Shaping a nanobody against an archaeal ubiquitin-like domain

The surface covered by this binder consists of a strand, the face of a neighboring helix and the loops beside them. It belongs to a ubiquitin-like domain-containing protein from a Nitrososphaeria archaeon and mixes hydrophobic side chains with charged ones. The binder is a nanobody of 118 residues, which makes most of its contacts through its second complementarity-determining region (CDR2) and its framework.

Target sequence: MGCPWFLVLSTELRVVVVPLVGRPRRIVVETDPRAPVSSLKEAVCRLLNLPVESFRLAFRGRVLSDSASLEEEGVREGESYYLFPGVVGG

Starting nanobody: QVQLVQSGGGLVQAGGSLRLSCAASVRDAYILSMGWYRQAPGKQRELVADIYGYHIKLYADSGKGRFTISRDNAKNTVYLQMNRLKPEDTAVYYCHALYIGGGIEHAWGQGTQVTVSS

Here is the predicted structure of the unmutated complex.
């Protein structure tokens, strides 16, 4: 089953990352759902000049696995994901 | 080292469109991301949009659905298409690059004024 070219152009996953440090802000991220969670975390952390290894992403209180893909973690279009300091007490 | 040269900007009526361009001149460096920040009078500089690597695009929520970032890989040039502009978009827009040189470093363009008249 071949994929029409317009479907390939519309396969991007769009999510909102909400950093829980610094000034309140919402960052809309557009990426491939097969990308690892770590790539999303890295992009946002480096943009905000945050140490990537010290931060984690969570959805509805669940911490996402860095090595899993976004789709494997059930990341969905338009949902909000929280970026916060890593293990409790950091 | 990375030097950023911006073009575009200017005065436009509300509801109008502008396209900003930023070309990177690269020596002894590897670009991690390129994008755009803006600063209005009396406000902190804020993210507008960024491309990390080749396929991760980040947008501030304030421009959601109106602004599109794109990259011409052959030219190391990034573009910001701004549609349905509002007076609140009035600001100086700065191109930004995050890159690996001697460490993780930042480069900034010279800035360009965007003014949206009501």
């Amino acid at each position: 089953m071949g994929c029409p070219w317009f479907l390939v152009l519309s396969t991007e996953l769009r999510v909102v990352v909400v950093p829980l440090v610094g000034r309140p802000r919402r960052i809309v991220v557009e990426t491939d759902p097969r990308a690892p969670v770590s790539s999303l975390k890295e992009a946002v952390c480096r943009l905000l000049n945050l140490p990537v290894e010290s931060f984690r992403l969570a959805f509805r209180g669940r911490v996402l696995s860095d090595s899993a893909s976004l789709e494997e973690e059930g990341v969905r279009e338009g949902e909000s994901y929280y970026l916060f300091p890593g293990v409790v007490g950091g | 080292q990375v030097q950023l040269v911006q073009s575009g900007g200017g005065l436009v009526q509300a509801g109008g469109s502008l396209r900003l361009s930023c070309a990177a001149s690269v020596r002894d460096a590897y670009i991690l991301s390129m994008g755009w920040y803006r600063q209005a009078p009396g406000k902190q500089r804020e993210l507008v949009a960024d491309i990390y690597g080749y396929h991760i695009k980040l947008y501030a929520d304030s421009g959601k659905g109106r602004f599109t970032i794109s990259r011409d890989n052959a030219k190391n040039t990034v573009y910001l298409q701004m549609n349905r502009l509002k007076p609140e978009d009035t600001a100086v827009y700065y191109c930004h690059a995050l890159y690996i040189g001697g460490g993780i470093e930042h480069a900034w363009g010279q800035g360009t004024q965007v003014t949206v008249s009501s």

All structures and effects described here are computed by modelling the interface, and none is measured. Residues are numbered sequentially along each chain, without an antibody numbering scheme. Each trial makes a change to the template, meaning the best design so far, and is compared with it.

1. The binder's Leu58, in CDR2, is changed to Phe. The leucine sits against Ile27 and Val29 of the target's strand and Ala43, Val44 and Leu47 of its helix. If tested, this variant should come out far behind the template. The model no longer places the binder reliably. Phenylalanine is hydrophobic too, but its rigid ring probably does not fit the space between strand and helix.

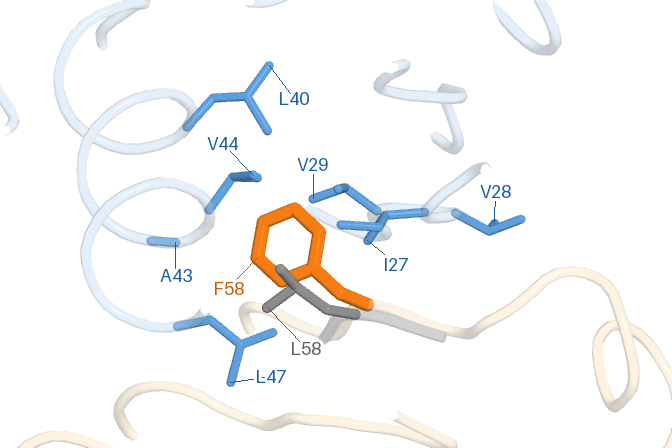
Leu58 to Phe, overlaid on the template's pose, with the old side chain in gray, the new one in orange and target residues, including Ile27, Val29 and Leu47, in blue. Dashes in these pictures mark polar contacts in a single prediction; the description keeps to bonds found in a majority of the models.

2. The binder's Leu58, lodged in that hydrophobic patch, is changed to Tyr. According to the structural model, the change greatly decreases binding. No dependable arrangement of the complex emerges. Tyrosine likely shares phenylalanine's problem of shape, and adds a hydroxyl that nonpolar side chains cannot satisfy.

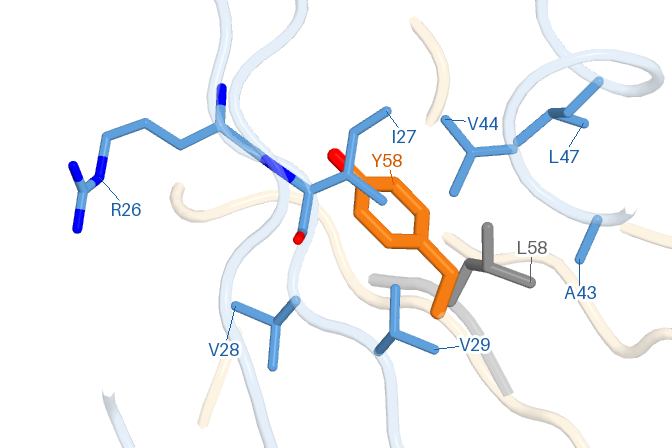
Leu58 to Tyr, overlaid on the template's pose, near the target's Ile27, Val29, Val44 and Leu47.

3. The binder's Ile56, a CDR2 residue resting on Ser39 and Ala43 of the target's helix, is changed to Lys. With this change, the binder is predicted to hold the target much less tightly. Its placement becomes uncertain. A compact, branched side chain can cover these small residues, whereas a flexible, charged one plausibly packs poorly and resists leaving water.

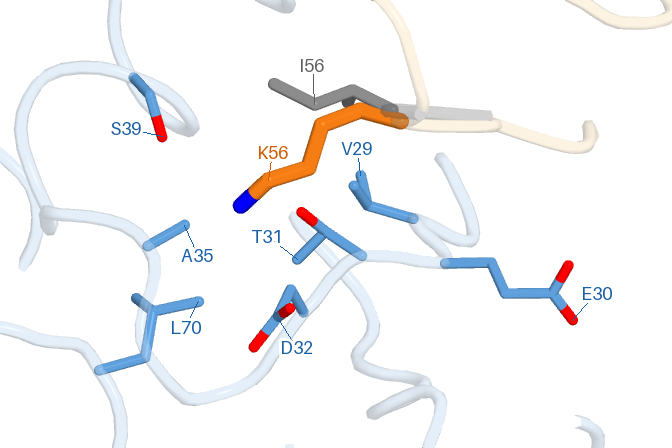
Ile56 to Lys, overlaid on the template's pose, near the target's Glu30, Asp32 and Ser39.

4. The binder's Leu32, in CDR1, only grazes the target's Arg46. The Leu32 to Ile variant, built from the template, is predicted to be about equally strong as a binder. Isoleucine makes the same faint contact, suggesting that this peripheral site accepts either branching pattern at the same size. The template keeps leucine.

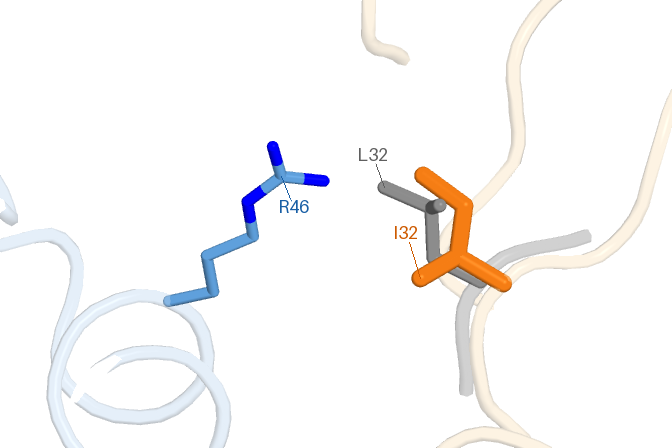
Leu32 to Ile, beside the target's Arg46.

5. The binder's Leu32, just within reach of the target's Arg46, is changed to Tyr. The expected effect on binding is a large reduction. The model cannot settle on a binding position. Loss of so faint a contact hardly explains this, but the larger ring may crowd the arginine or disturb the binder's own loops.

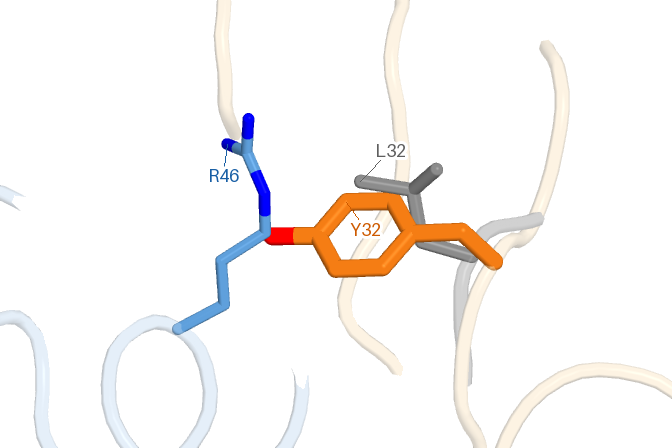
Leu32 to Tyr, overlaid on the template's pose, beside the target's Arg46.

6. The binder's Tyr59, in CDR2, forms a backbone-to-backbone hydrogen bond with the target's Val28. If Tyr59 to Ile is tested, it should rank well below the template. The modelled complex is no longer trustworthy. Isoleucine could make the same backbone bond, so that contact does not explain the result. The ring may help hold this stretch of the binder in shape.

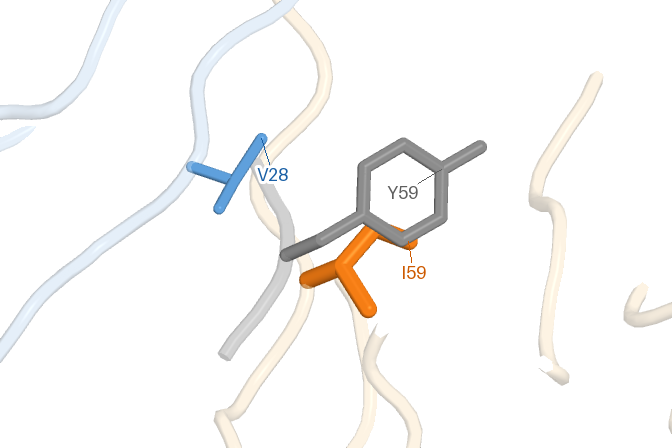
Tyr59 to Ile, beside the target's Val28.

7. The binder's Tyr52, in CDR2, is changed to Trp. The tyrosine lies against the target's Glu42, Ala43 and Arg46 and hydrogen-bonds to both charged residues. According to the model, binding falls sharply. No clear docking position remains. Tryptophan is larger and carries its polar group elsewhere, so it probably cannot reproduce this combination of packing and hydrogen bonds.

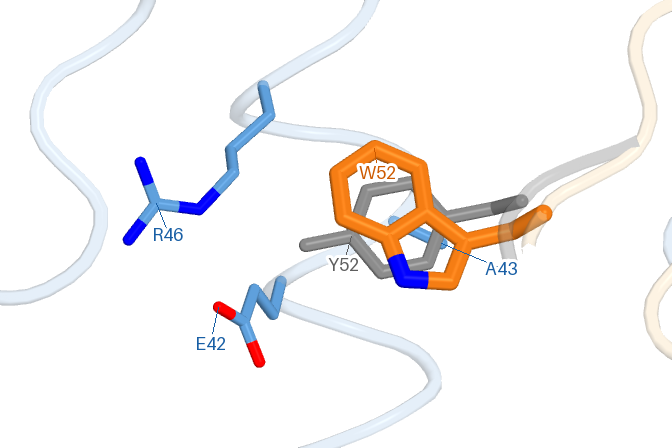
Tyr52 to Trp, overlaid on the template's pose, near the target's Glu42, Ala43 and Arg46.

8. The binder's Tyr52 is changed to Phe, which keeps the ring but removes the hydroxyl beside the target's Glu42 and Arg46. The variant appears in the model to bind far less tightly, and its orientation on the target is unresolved. Since only the hydroxyl differs, its hydrogen bonding is probably an important part of what this position supplies.

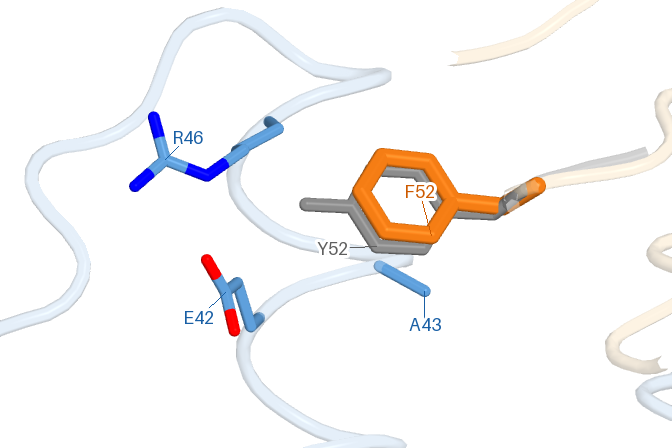
Tyr52 to Phe, near the target's Glu42, Ala43 and Arg46.

9. The binder's Ile56, which covers the target's Ser39 and Ala43, is changed to Ala. The resulting variant is predicted to be a much weaker binder than the template. The model finds no reliable way to seat it. A single methyl group likely leaves a gap over the helix. Taken with lysine, this suggests a need for both nonpolar character and sufficient bulk.

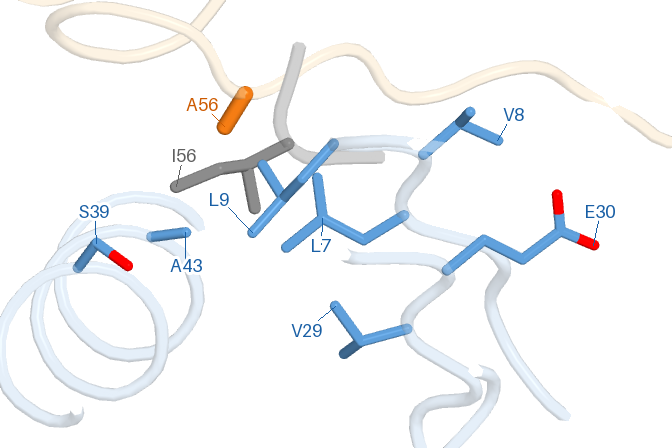
Ile56 to Ala, near the target's Val29, Ser39 and Ala43.

10. The binder's Leu58, which bridges the target's strand and helix, is changed to Val. The computed effect is a steep drop in binding, with no well-defined complex. Valine is a carbon shorter and branches closer to the backbone, so it may fail to reach both sides of the patch.

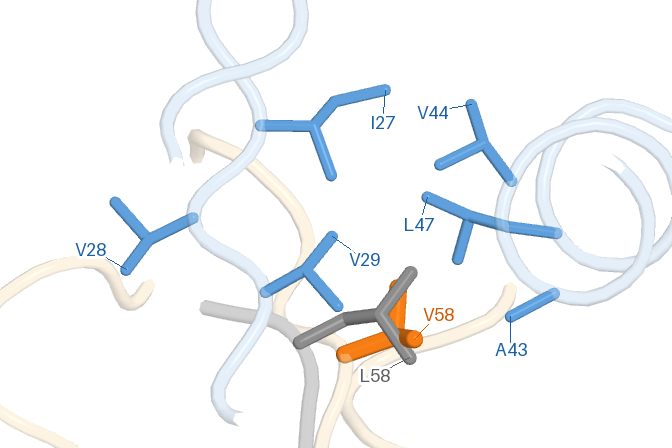
Leu58 to Val, among the target's Ile27, Val29, Ala43, Val44 and Leu47.

11. The binder's Lys57, in CDR2, shares a main-chain hydrogen bond with the target's Glu30. If Lys57 to Pro is tested, it should come out behind the template. The binder's position becomes doubtful. Proline lacks an amide hydrogen and restricts the backbone, and either property could upset pairing with the target's strand.

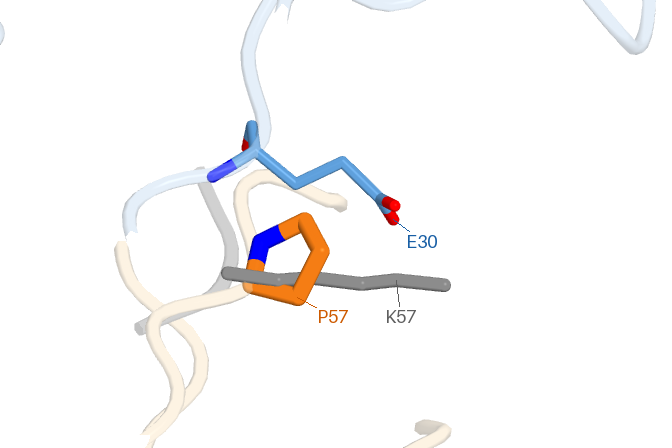
Lys57 to Pro, overlaid on the template's pose, beside the target's Glu30.

12. The binder's Leu58, surrounded by nonpolar target side chains, is changed to Arg. According to the structural model, this severely weakens binding. The two proteins no longer fit together with any certainty. A long, charged side chain would presumably be costly to bury in a patch that offers it no acidic partner.

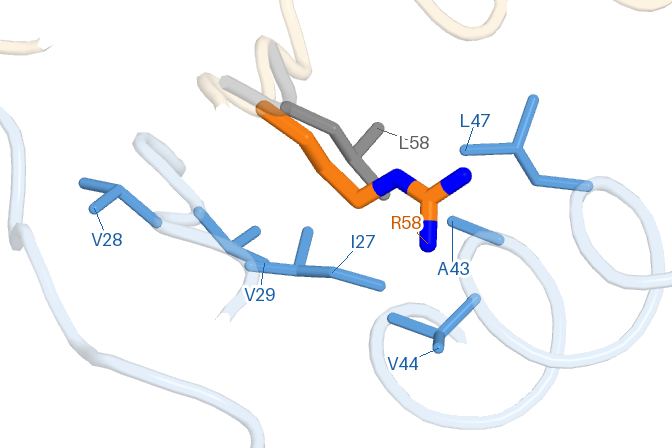
Leu58 to Arg, overlaid on the template's pose, among the target's Ile27, Val29, Val44 and Leu47.

13. The binder's Leu58, in contact with the target's Ile27, Val29 and helix face, is changed to its isomer Ile. With this change, the binder is expected to bind less tightly. The predicted loss is milder than for the earlier replacements here, though the placement is still unreliable. Matching leucine's volume and hydrophobicity seems to soften the damage, but the position of the branch evidently matters too.

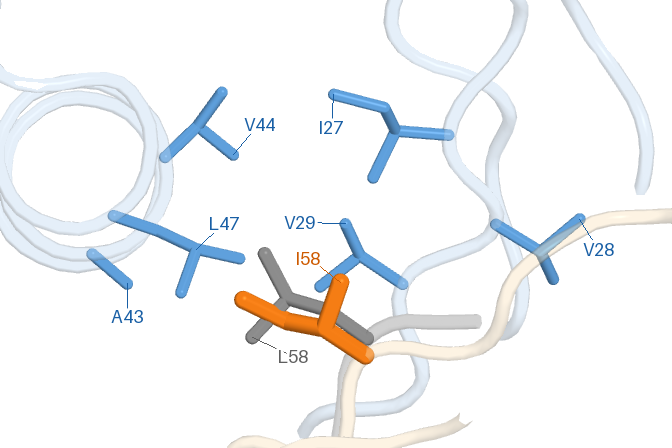
Leu58 to Ile, among the target's Ile27, Val29, Ala43, Val44 and Leu47.

14. The binder's Leu58 is changed to Gly, removing the side chain that lies between the target's strand and helix. This variant is modelled as by far the weaker binder, and it adopts no convincing position. Glycine presumably leaves the patch uncovered and may also loosen the backbone that pairs with the strand.

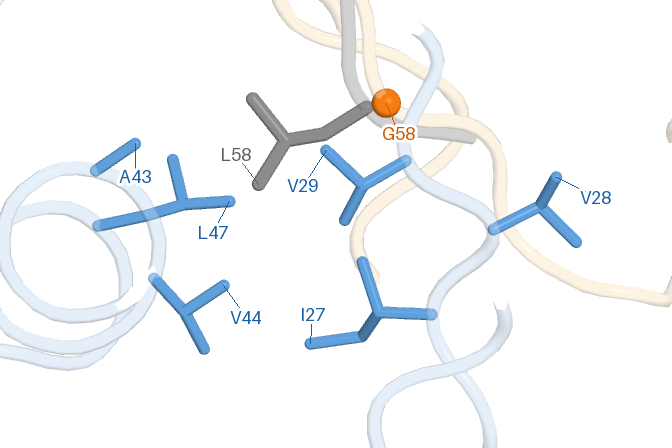
Leu58 to Gly, near the target's Ile27, Val29, Ala43, Val44 and Leu47.

15. The binder's Asp50, a CDR2 residue lying against the target's Leu47, is changed to Glu. The predicted effect is to improve binding, and the variant becomes the template. Glu50 keeps that contact, and the binder's His106, in CDR3, gains a hydrogen bond to the target's Asn49. Meanwhile the binder's own Leu47 loses contact with the target's Leu47, and the binder's Tyr52 loses its hydrogen bond to the target's Glu42. The extra methylene may let the interface settle into a better overall fit.

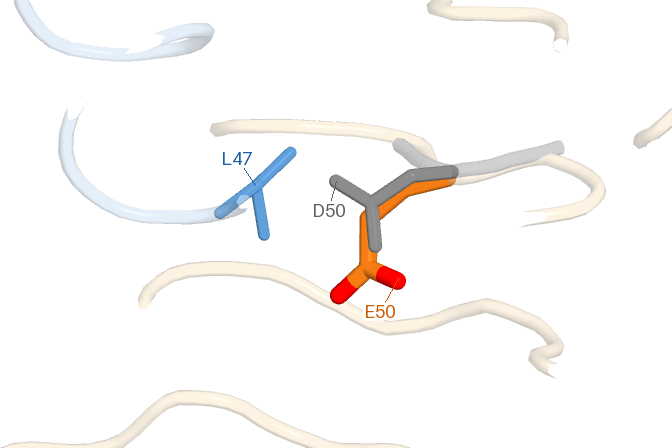
Asp50 to Glu, beside the target's Leu47.

16. In the template carrying Glu50, the binder's Leu58, which occupies the target's hydrophobic patch, is changed to Asn. If tested, this variant should trail the template by a wide margin. The model gives no credible complex. Asparagine resembles leucine in outline, but its amide would probably lose hydrogen bonds to water without replacing them.

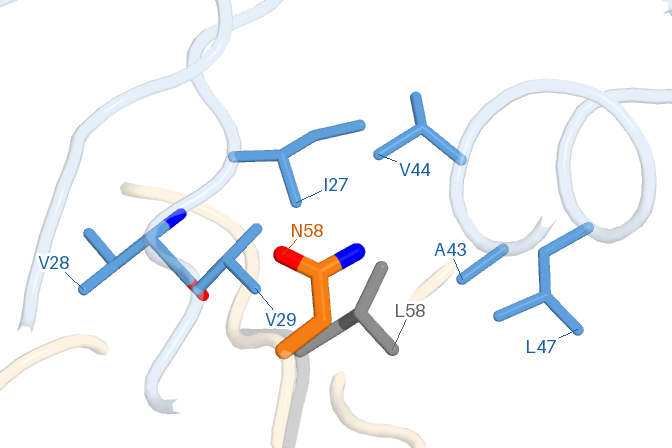
Leu58 to Asn, overlaid on the template's pose, among the target's Ile27, Val29, Val44 and Leu47.

17. The binder's Asp28, in CDR1, has no persistent contact with the target. According to the structural model, Asp28 to Gly increases binding, and the change joins Glu50 in the template. Glycine makes no steady contact either, so the contacts do not explain the gain. Removing a charge or freeing the loop's backbone might help indirectly.

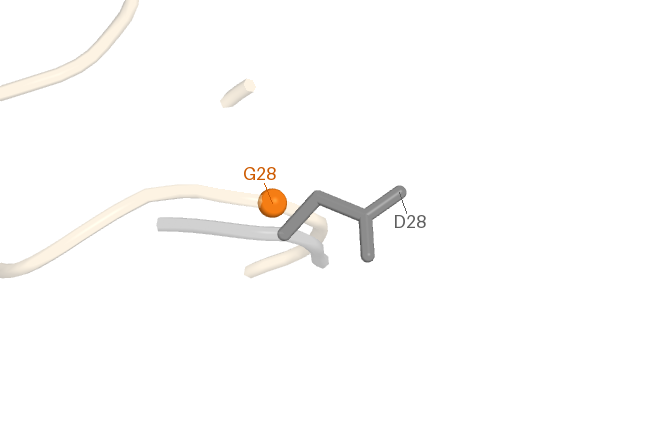
Asp28 to Gly, with no target residue close enough to be drawn.

18. The binder's Glu50, resting on the target's Leu47, is changed to Val. The binder is then predicted to bind less tightly, so the template keeps glutamate. Valine still touches that leucine, but the bond from the binder's His106 to the target's Asn49 disappears. This bond is absent with both aspartate and valine, suggesting that glutamate's longer reach helps arrange its surroundings.

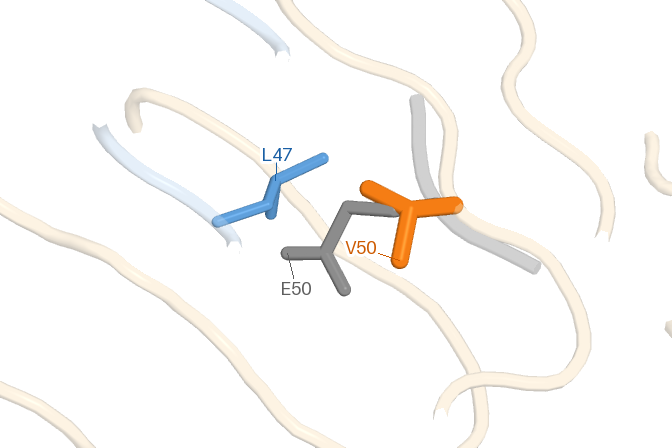
Glu50 to Val, beside the target's Leu47.

19. The binder's Tyr30, in CDR1, makes no lasting contact with the target. The Tyr30 to Ser variant is predicted to be the stronger binder and becomes the template. Serine also lacks a steady contact, leaving no direct explanation. A small polar residue may simply suit the loop's conformation better.

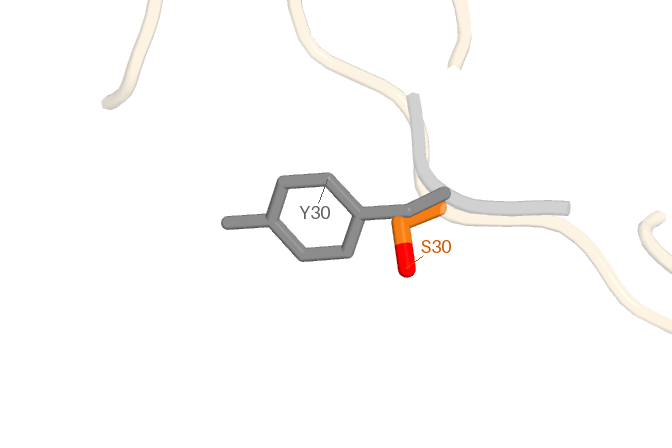
Tyr30 to Ser, with no target residue near enough to be shown.

The best design overall carries Asp28 to Gly, Tyr30 to Ser and Asp50 to Glu. It is predicted to bind far better than the starting nanobody, and its interface is modelled with confidence.

Final nanobody: QVQLVQSGGGLVQAGGSLRLSCAASVRGASILSMGWYRQAPGKQRELVAEIYGYHIKLYADSGKGRFTISRDNAKNTVYLQMNRLKPEDTAVYYCHALYIGGGIEHAWGQGTQVTVSS

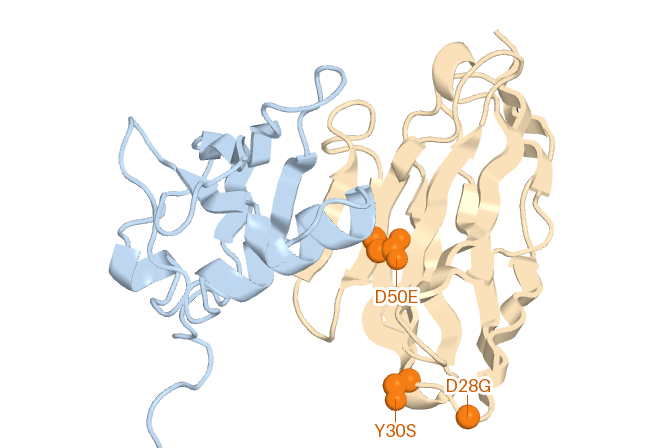
The whole final complex, with the target in pale blue, the binder in pale orange and the side chains that differ from the start as orange spheres.

Against this target, the predictions favor an interface centered on CDR2. The binder's Leu58 covers the patch formed by the target's Ile27, Val29, Ala43, Val44 and Leu47, and smaller, aromatic, polar, charged and even isomeric replacements all fare worse. On either side, the binder's Lys57 and Tyr59 pair through their backbones with the target's Glu30 and Val28, and the binder's Asp61 extends this pairing to the target's Arg26 while adding a salt bridge. Proline at position 57 and isoleucine at position 59 are disfavored.

Along the target's helix, the predictions favor a substantial nonpolar side chain at binder position 56, with isoleucine preferred to alanine or lysine. Position 52 calls for tyrosine with its hydroxyl, and in the final model it hydrogen-bonds to both Glu42 and Arg46 of the target. At binder position 50, glutamate is preferred to aspartate or valine. Further modelled contacts, not varied in these trials, link the binder's Tyr37 to the backbone of the target's Leu47, its Leu98 and Ile104 to the target's Arg46, and its His106 to the target's Asn49.

In the binder's CDR1, the predictions favor small residues away from the target, glycine at position 28 and serine at position 30. Position 32 accepts leucine or isoleucine, while the bulk of tyrosine is best avoided there.